# Shaping an antibody Fv against topoisomerase I damage affected protein 2

The target was topoisomerase I damage affected protein 2 from Komagataella, or possibly one domain of it. Its binding site combined a helix, a neighboring strand and loops rich in acidic residues.

Target sequence: MKIEETKQINIESLPLEKDLLVEKIKSAVEDPELELGPELVKKLISEILGELTSKSSLHKFFVNVVRIQGVEGDNLNICNTSGGHWDQHKDGLLNFKVEVEGGILMVSIVWLRSQ

Starting antibody Fv: VH: QVQLVQSGAEVKKPGSSVKVSCKASGGSRRSSSFGWVRQAPGQGLEWVGSVFPSLGIVNYARKFQGRVTITADKSSNIAYMELTSLRFEDTAVYYCARVRRFKITFPPSSISSQFNVWGQGTTVTVSS VL: QSALTQPPSASGSPGQSVTISCTGTYNDIEGSNQISWYQQHAGKVPKLMIFEVKIRRSGVPDRFSGSKSGNTASLTVSGLQAEDEADYYCSSYNGGLFRWVFGGGTKLTVL

Computed backbone of the complex, before any changes:
Amino acid sequence: MKIEETKQINIESLPLEKDLLVEKIKSAVEDPELELGPELVKKLISEILGELTSKSSLHKFFVNVVRIQGVEGDNLNICNTSGGHWDQHKDGLLNFKVEVEGGILMVSIVWLRSQ
Amino acid sequence: QVQLVQSGAEVKKPGSSVKVSCKASGGSRRSSSFGWVRQAPGQGLEWVGSVFPSLGIVNYARKFQGRVTITADKSSNIAYMELTSLRFEDTAVYYCARVRRFKITFPPSSISSQFNVWGQGTTVTVSS
Amino acid sequence: QSALTQPPSASGSPGQSVTISCTGTYNDIEGSNQISWYQQHAGKVPKLMIFEVKIRRSGVPDRFSGSKSGNTASLTVSGLQAEDEADYYCSSYNGGLFRWVFGGGTKLTVL
Repeated sequence: MKIEETKQINIESLPLEKDLLVEKIKSAVEDPELELGPELVKKLISEILGELTSKSSLHKFFVNVVRIQGVEGDNLNICNTSGGHWDQHKDGLLNFKVEVEGGILMVSIVWLRSQ
Repeated sequence: QVQLVQSGAEVKKPGSSVKVSCKASGGSRRSSSFGWVRQAPGQGLEWVGSVFPSLGIVNYARKFQGRVTITADKSSNIAYMELTSLRFEDTAVYYCARVRRFKITFPPSSISSQFNVWGQGTTVTVSS
Repeated sequence: QSALTQPPSASGSPGQSVTISCTGTYNDIEGSNQISWYQQHAGKVPKLMIFEVKIRRSGVPDRFSGSKSGNTASLTVSGLQAEDEADYYCSSYNGGLFRWVFGGGTKLTVL
């Protein structure tokens, strides 16, 4: 299975260390009480927004998660292409996917610097 | 919440075989991946082998190659471990554990694979 | 030669910090980020605490931390508490071979 997607735009303007954000995401996905489903998605969004807002009060944040469940095999071609009209120096986007047994989570994080 | 329930304790003679079952419940309808880890009395944890049904992969620790067979029934979400030609030193608690495997794709990409839920253990005693 | 080496025991008083080492080969430790730590209280099943060297499982207190330097991974328990008394095992996963190896375990005693 091949998935091609927009990975990141202007990542250097992200208001926190990317690795800390990644650690929170991995901790949520690992949680044995949260199988692939709506509660995992809610936890993921909450943890991501919690980290982002704790690091910056000068941004607006948007997090989108597409949950694809009940699929296996190599024939699924999923692409996530993103764009925005924003400040090229202050604003940005991070897209990634999480593959687990039972499905895929496509995660988009957008940060916009408030004036 | 996923729970793993294993079959009951077994007492076996040297040279015989044992088959331990592990049923996952309370989780996804998709098949789980499982590892088997044993612990002899007073000893540490030792990986025996693992099965990844969705990948069609099974692998065993070198020490057990040729004596162990690990299988999984996708439809019932039950894994089995069979150990043959039992020896006195095979006396141990045998745990099944769910492998929580996930891959996050962005630079850099990473794979996580760890035992995040453990069964209660099955005591296998080999004695004459 | 697939075993990871841990000290057989470690101890500390309440409130102190204790570090448990886990030493292996390049393939098992230095060249791998798939290193985990498990806690096992006496008579209980193992519990995952840390994965990918330093990432805490949800619900694990931040006084548990993991690190790696060269061929040695380390688990540090700060602010030691009585309930931390348990056996601790490191493990390494080889994704190319779908294999795990465990350390011999460390009995942590809280004095």

All structures and binding effects here were computed, not measured, and may be mistaken. Residues are numbered sequentially along each chain. Each step mutated the template, meaning the best design so far, and was judged against it.

## Step 1: Heavy-chain R100K/F106L

In CDR-H3, Arg100 formed a salt bridge with target Glu35 and hydrogen-bonded to the backbone of Val29 and Leu34. Phe106 rested against target Lys18, Val22 and Phe96. The pair of mutations was predicted to improve binding and became the template.

Lys100 gave up the salt bridge but kept the Val29 bond and lay against target Val29 and Glu30. Leu106 met target Val22, Leu94 and Phe96, a hydrophobic patch that plausibly suited it. This step alone could not apportion the credit.

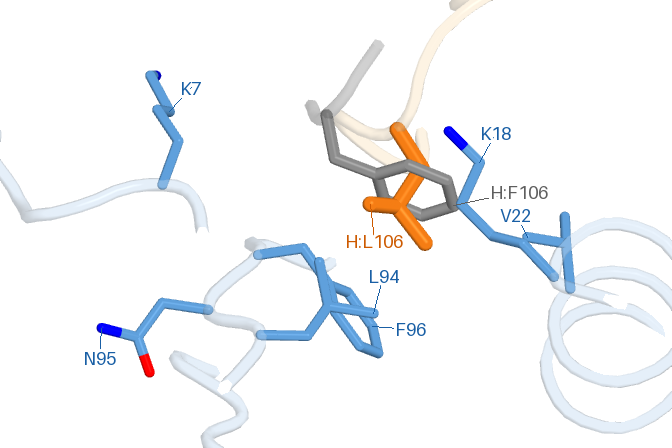
Heavy-chain F106L near target Val22, Leu94 and Phe96, with the old side chain gray, the new one orange and target residues blue. In every panel, a dashed line is a polar contact in that particular model; the text goes by what most predictions agree on, which may be fewer bonds.

## Step 2: Heavy-chain T105V/Q114A

Thr105 paired backbone to backbone with target Lys97 and made a further hydrogen bond to that residue's backbone, while Gln114 leaned on target Glu30. Together, the mutations were predicted to impair binding severely.

Val105 kept the pairing and reached target Glu99 but lacked the additional bond, and Ala114 hardly reached Glu30. Losing either polar side chain may have mattered.

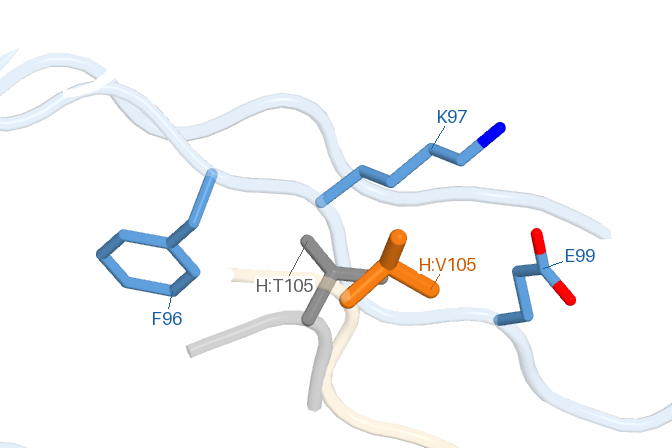
Heavy-chain T105V beside target Phe96, Lys97 and Glu99.

## Step 3: Heavy-chain L106F

This reversion replaced the leucine lying against target Val22, Leu94 and Phe96. It was predicted to be harmful.

Phe106 kept Leu94 and Phe96 but traded Val22 for target Gln8, and heavy-chain Thr105 lost its additional hydrogen bond. With Lys100 held constant, leucine was favored, perhaps because it fitted better between helix and strand.

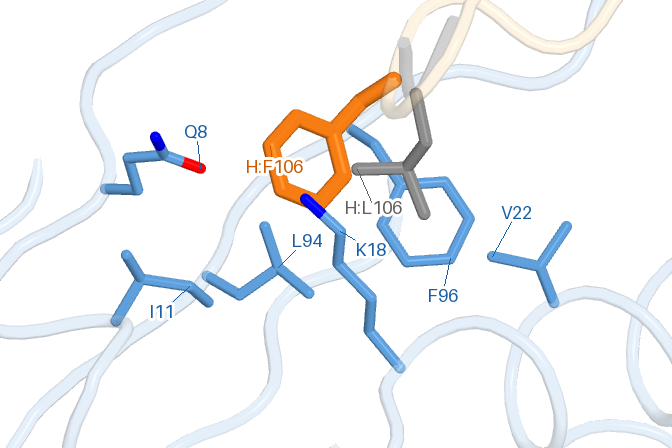
Heavy-chain L106F among target Gln8, Val22, Leu94 and Phe96.

## Step 4: Heavy-chain S112R with light-chain K54P

Heavy-chain Ser112 only grazed target Lys26, whereas light-chain Lys54, in CDR-L2, formed a salt bridge with target Glu23. The combination was predicted to diminish binding sharply.

No reliable binding arrangement emerged. Proline could not supply the salt bridge, and arginine may have been repelled by Lys26, but these effects were not separated.

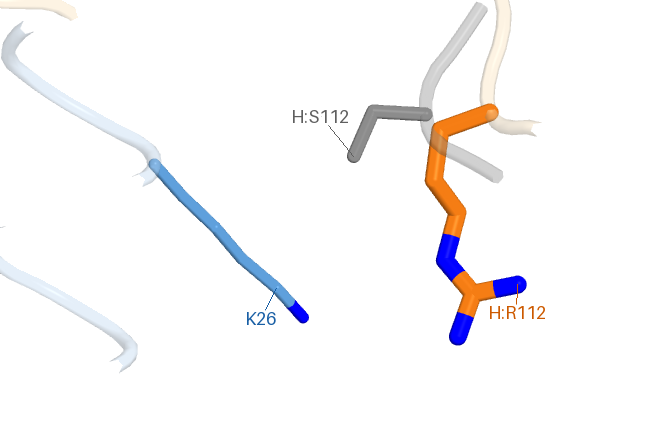
Heavy-chain S112R near target Lys26.

## Step 5: Heavy-chain K100T/T105V

Lys100 hydrogen-bonded to the backbone of target Val29 and touched Val29 and Glu30, while Thr105 bonded to target Lys97. Replacing both was predicted to impair binding.

The shorter Thr100 lost the Val29 bond and merely brushed Glu30. Val105 again kept the backbone pairing without the additional bond. Either loss could have contributed.

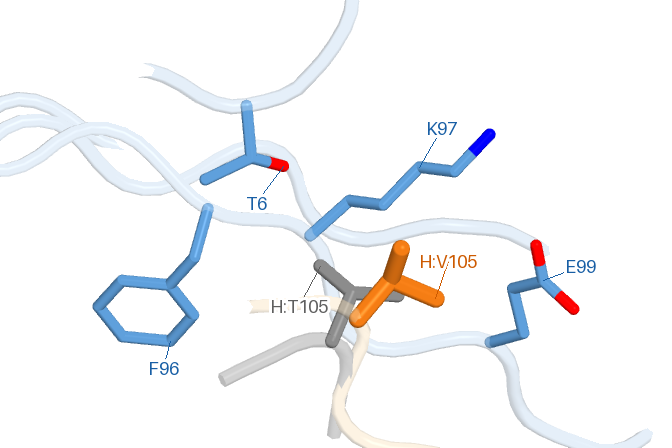
Heavy-chain T105V alongside target Lys97 and Glu99.

## Step 6: Heavy-chain I104K/S112D

Ile104 nestled among target Ile25, Lys26, Phe96 and Val98, and Ser112 sat at the fringe of Lys26. These mutations were predicted to be very harmful.

The complex could not be modelled with confidence. Placing lysine in a largely hydrophobic groove beside another positive charge was a plausible cause, although Asp112 could not be excluded.

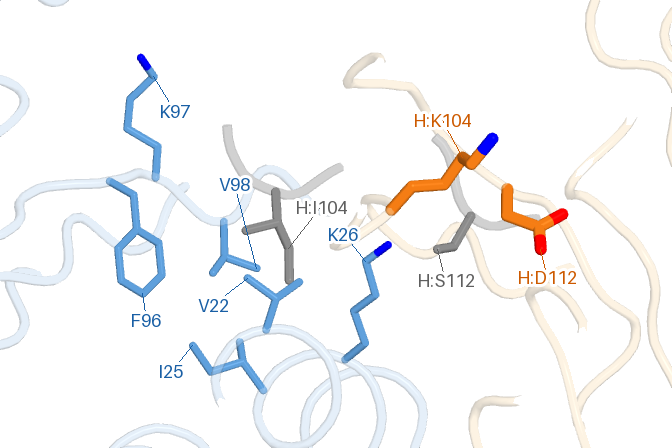
Heavy-chain I104K/S112D laid onto the template's pose, near target Ile25, Lys26, Phe96 and Val98.

## Step 7: Heavy-chain L106W

Leu106 spanned target Val22, Leu94 and Phe96. Tryptophan in its place was predicted to diminish binding.

Trp106 retained only Phe96, and heavy-chain Ile104 lost touch with target Ile25 and Phe96. As with phenylalanine, an aromatic ring seemed too bulky to settle where leucine had.

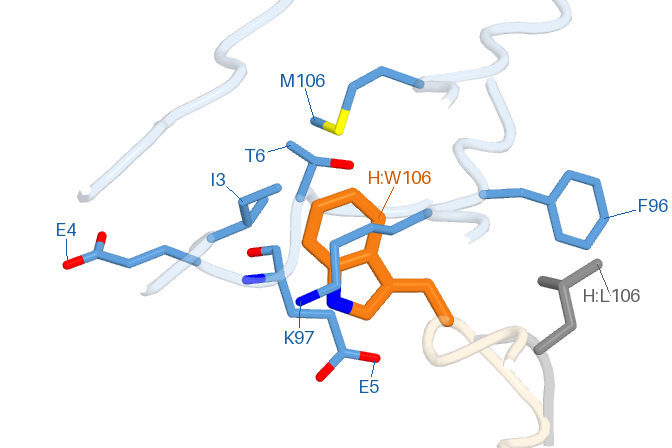
Heavy-chain L106W near target Thr6, Phe96 and Lys97.

## Step 8: Light-chain S58K

Ser58, in CDR-L2, hydrogen-bonded to target Asp31 and, through its backbone, to Ser27. The mutation was predicted to leave binding about the same, and the template stayed.

Lys58 lost those bonds and formed a salt bridge with target Glu47, but also approached the positively charged Lys43. Gains and losses may have cancelled.

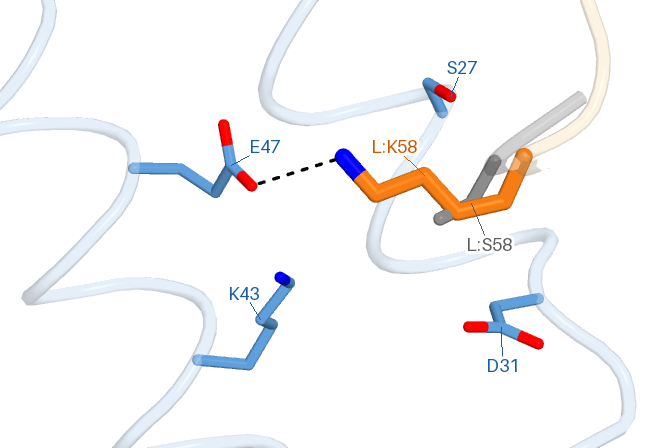
Light-chain S58K among target Ser27, Asp31, Lys43 and Glu47.

## Step 9: Heavy-chain V117N

Val117, at the end of CDR-H3, rested on target Pro32. Asparagine was predicted to be harmless but brought no clear gain, so it was not kept.

Asn117 scarcely met Pro32, while heavy-chain Lys100 and Asn116 gained hydrogen bonds to the target. The proline contact was apparently minor or compensated.

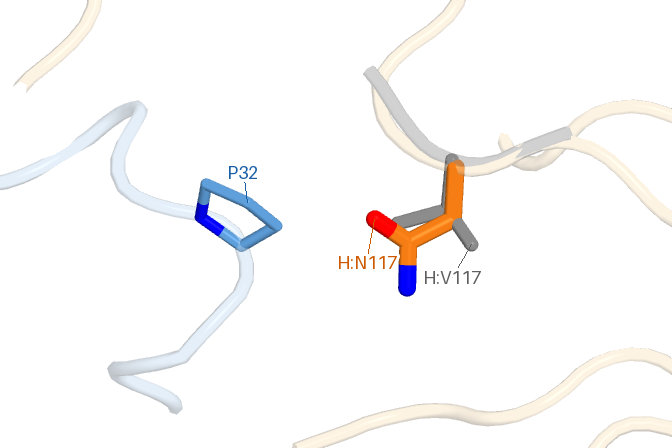
Heavy-chain V117N next to target Pro32.

## Step 10: Heavy-chain Q114R with light-chain I55H

Heavy-chain Gln114 touched target Glu30, and light-chain Ile55 lay along the target helix at Glu23, Lys26 and Ser27. This pairing was predicted to impair binding greatly.

No dependable model of the complex resulted. Histidine may have fitted the helix poorly, or arginine may have crowded the already surrounded Glu30 despite their opposite charges.

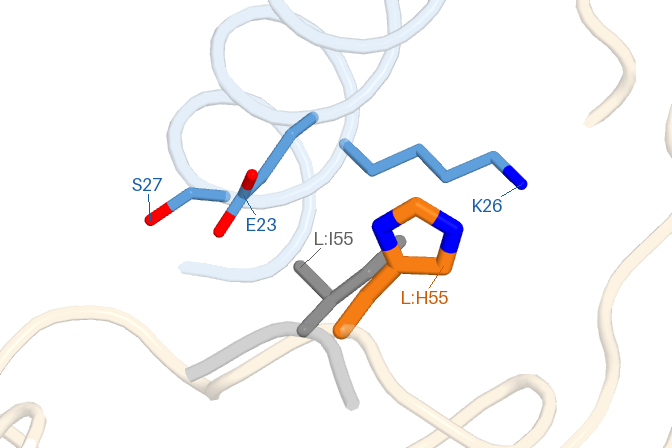
Light-chain I55H by target Glu23, Lys26 and Ser27.

## Step 11: Heavy-chain L106I with light-chain E52P

Heavy-chain Leu106 covered target Val22, Leu94 and Phe96, and light-chain Glu52 formed a salt bridge with target Lys26. Changing both was predicted to be highly harmful.

The antibody's placement became uncertain. Proline removed a charge partner for Lys26 and may have distorted CDR-L2, so the result said little about isoleucine at heavy-chain position 106.

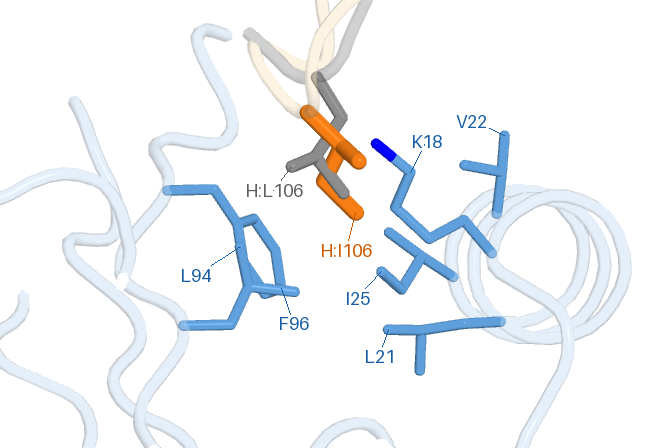
Heavy-chain L106I near target Val22, Leu94 and Phe96.

## Step 12: Heavy-chain I104V

Ile104 occupied the groove lined by target Ile25, Lys26, Phe96 and Val98. Shortening it to valine was predicted to boost binding, and this variant became the template.

Val104 kept Ile25, Lys26 and Phe96 but no longer reached Val98. The contacts did not explain the gain, though a smaller hydrophobic side chain may have sat more comfortably.

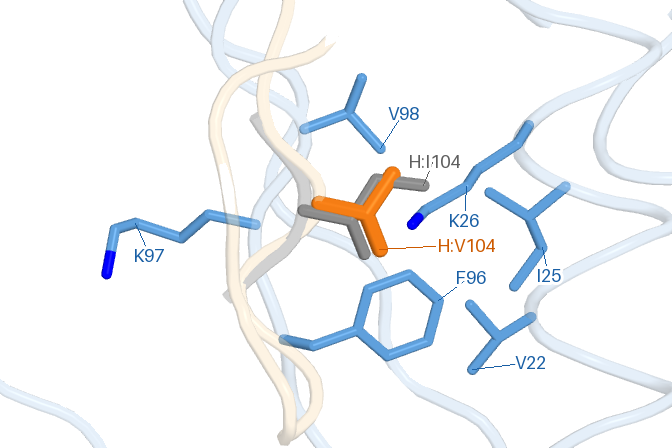
Heavy-chain I104V among target Ile25, Lys26, Phe96 and Val98.

## Step 13: Heavy-chain T105I

Thr105 ran alongside target Lys97, with both backbone pairing and the additional hydrogen bond. Isoleucine was predicted to diminish binding.

Like valine, Ile105 preserved the pairing and touched target Glu99 but lacked the additional bond. Coming from a lone mutation, this result suggested that threonine's hydroxyl was useful, consistent with steps 2 and 5.

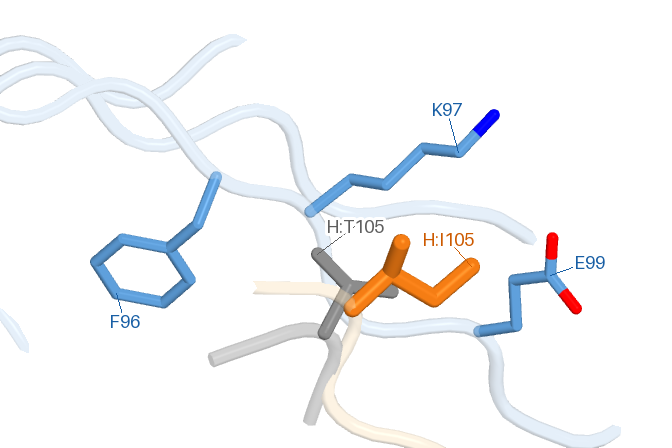
Heavy-chain T105I beside target Phe96, Lys97 and Glu99.

## Step 14: Heavy-chain F102I

Phe102, in CDR-H3, lay against target Lys26, Val29, Glu30 and Val100. The substitution was predicted to be harmful.

Ile102 lost Lys26. Contacts also shifted nearby, and target Glu30 lost its bonds to heavy-chain Asn116 and light-chain Arg57 while gaining one to heavy-chain Gln114. The broad ring probably filled this space better.

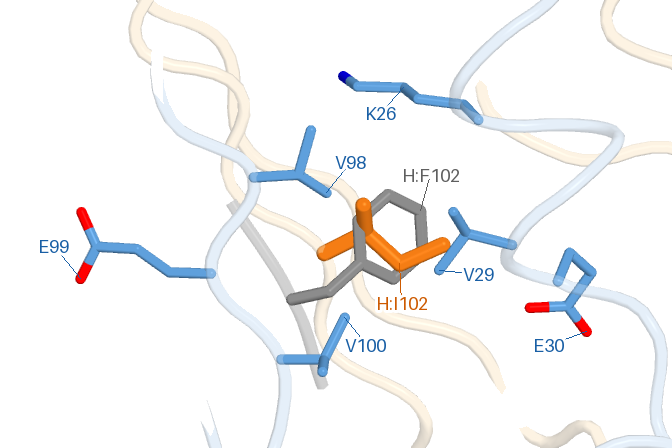
Heavy-chain F102I among target Lys26, Val29, Glu30 and Val100.

## Step 15: Heavy-chain I111T

Ile111, also in CDR-H3, had no lasting contact with the target. Threonine was predicted to be neutral and was not adopted.

Thr111 likewise stayed clear of the target, which probably explained the tolerance.

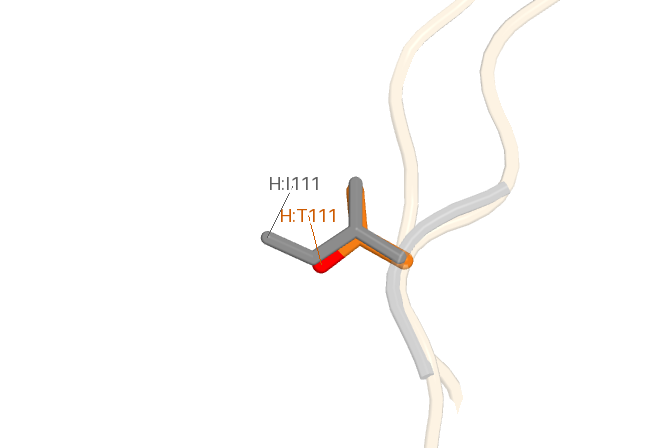
Heavy-chain I111T, with no target residue close enough to be drawn.

## The final design

The best design came from step 12 and carried heavy-chain R100K/I104V/F106L. It was predicted to improve binding greatly over the starting Fv, with a confidently modelled interface.

Final sequence: VH: QVQLVQSGAEVKKPGSSVKVSCKASGGSRRSSSFGWVRQAPGQGLEWVGSVFPSLGIVNYARKFQGRVTITADKSSNIAYMELTSLRFEDTAVYYCARVKRFKVTLPPSSISSQFNVWGQGTTVTVSS VL: QSALTQPPSASGSPGQSVTISCTGTYNDIEGSNQISWYQQHAGKVPKLMIFEVKIRRSGVPDRFSGSKSGNTASLTVSGLQAEDEADYYCSSYNGGLFRWVFGGGTKLTVL

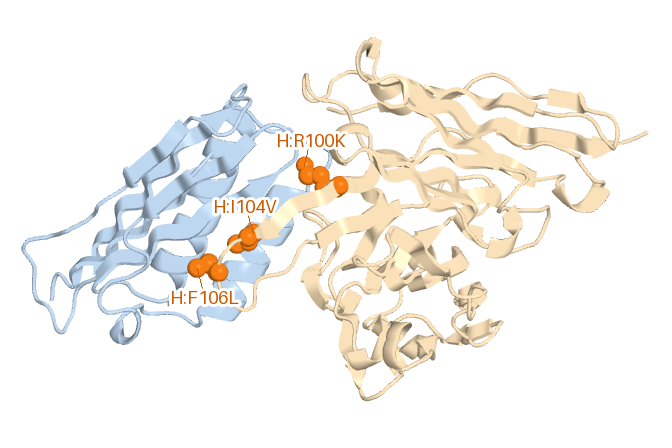
The final complex, with the target pale blue, the antibody pale orange and side chains that differ from the start as orange spheres.

## What this target wants from a binder

The predictions favored a CDR-H3 that paired with the target strand, through heavy-chain Lys103 and Thr105, while fitting hydrophobic side chains between strand and helix. Size preferences were local. Heavy-chain position 102 favored phenylalanine near target Val29 and Val100, position 104 valine near Ile25 and Phe96, and position 106 leucine near Val22 and Leu94. Position 105 favored threonine's hydroxyl beside target Lys97.

Complementary charges surrounded this core in the model. Heavy-chain Arg30 and Arg98 paired with target Glu72 and Glu35, and light-chain Glu52, Lys54 and Arg57 with target Lys26, Glu23 and Glu30. Heavy-chain Lys100 bonded to the target's Val29 backbone, though its benefit was never isolated. Heavy-chain positions 111 and 117 and light-chain position 58 tolerated the substitutions tried.

On the heavy chain, the predictions argued against aromatic rings at 106, isoleucine at 102 and purely hydrophobic side chains at 105. More tentatively, since these appeared only in combinations, they discouraged a charge at heavy-chain 104, replacing heavy-chain Gln114 or light-chain Ile55, and prolines in place of the charged CDR-L2 residues.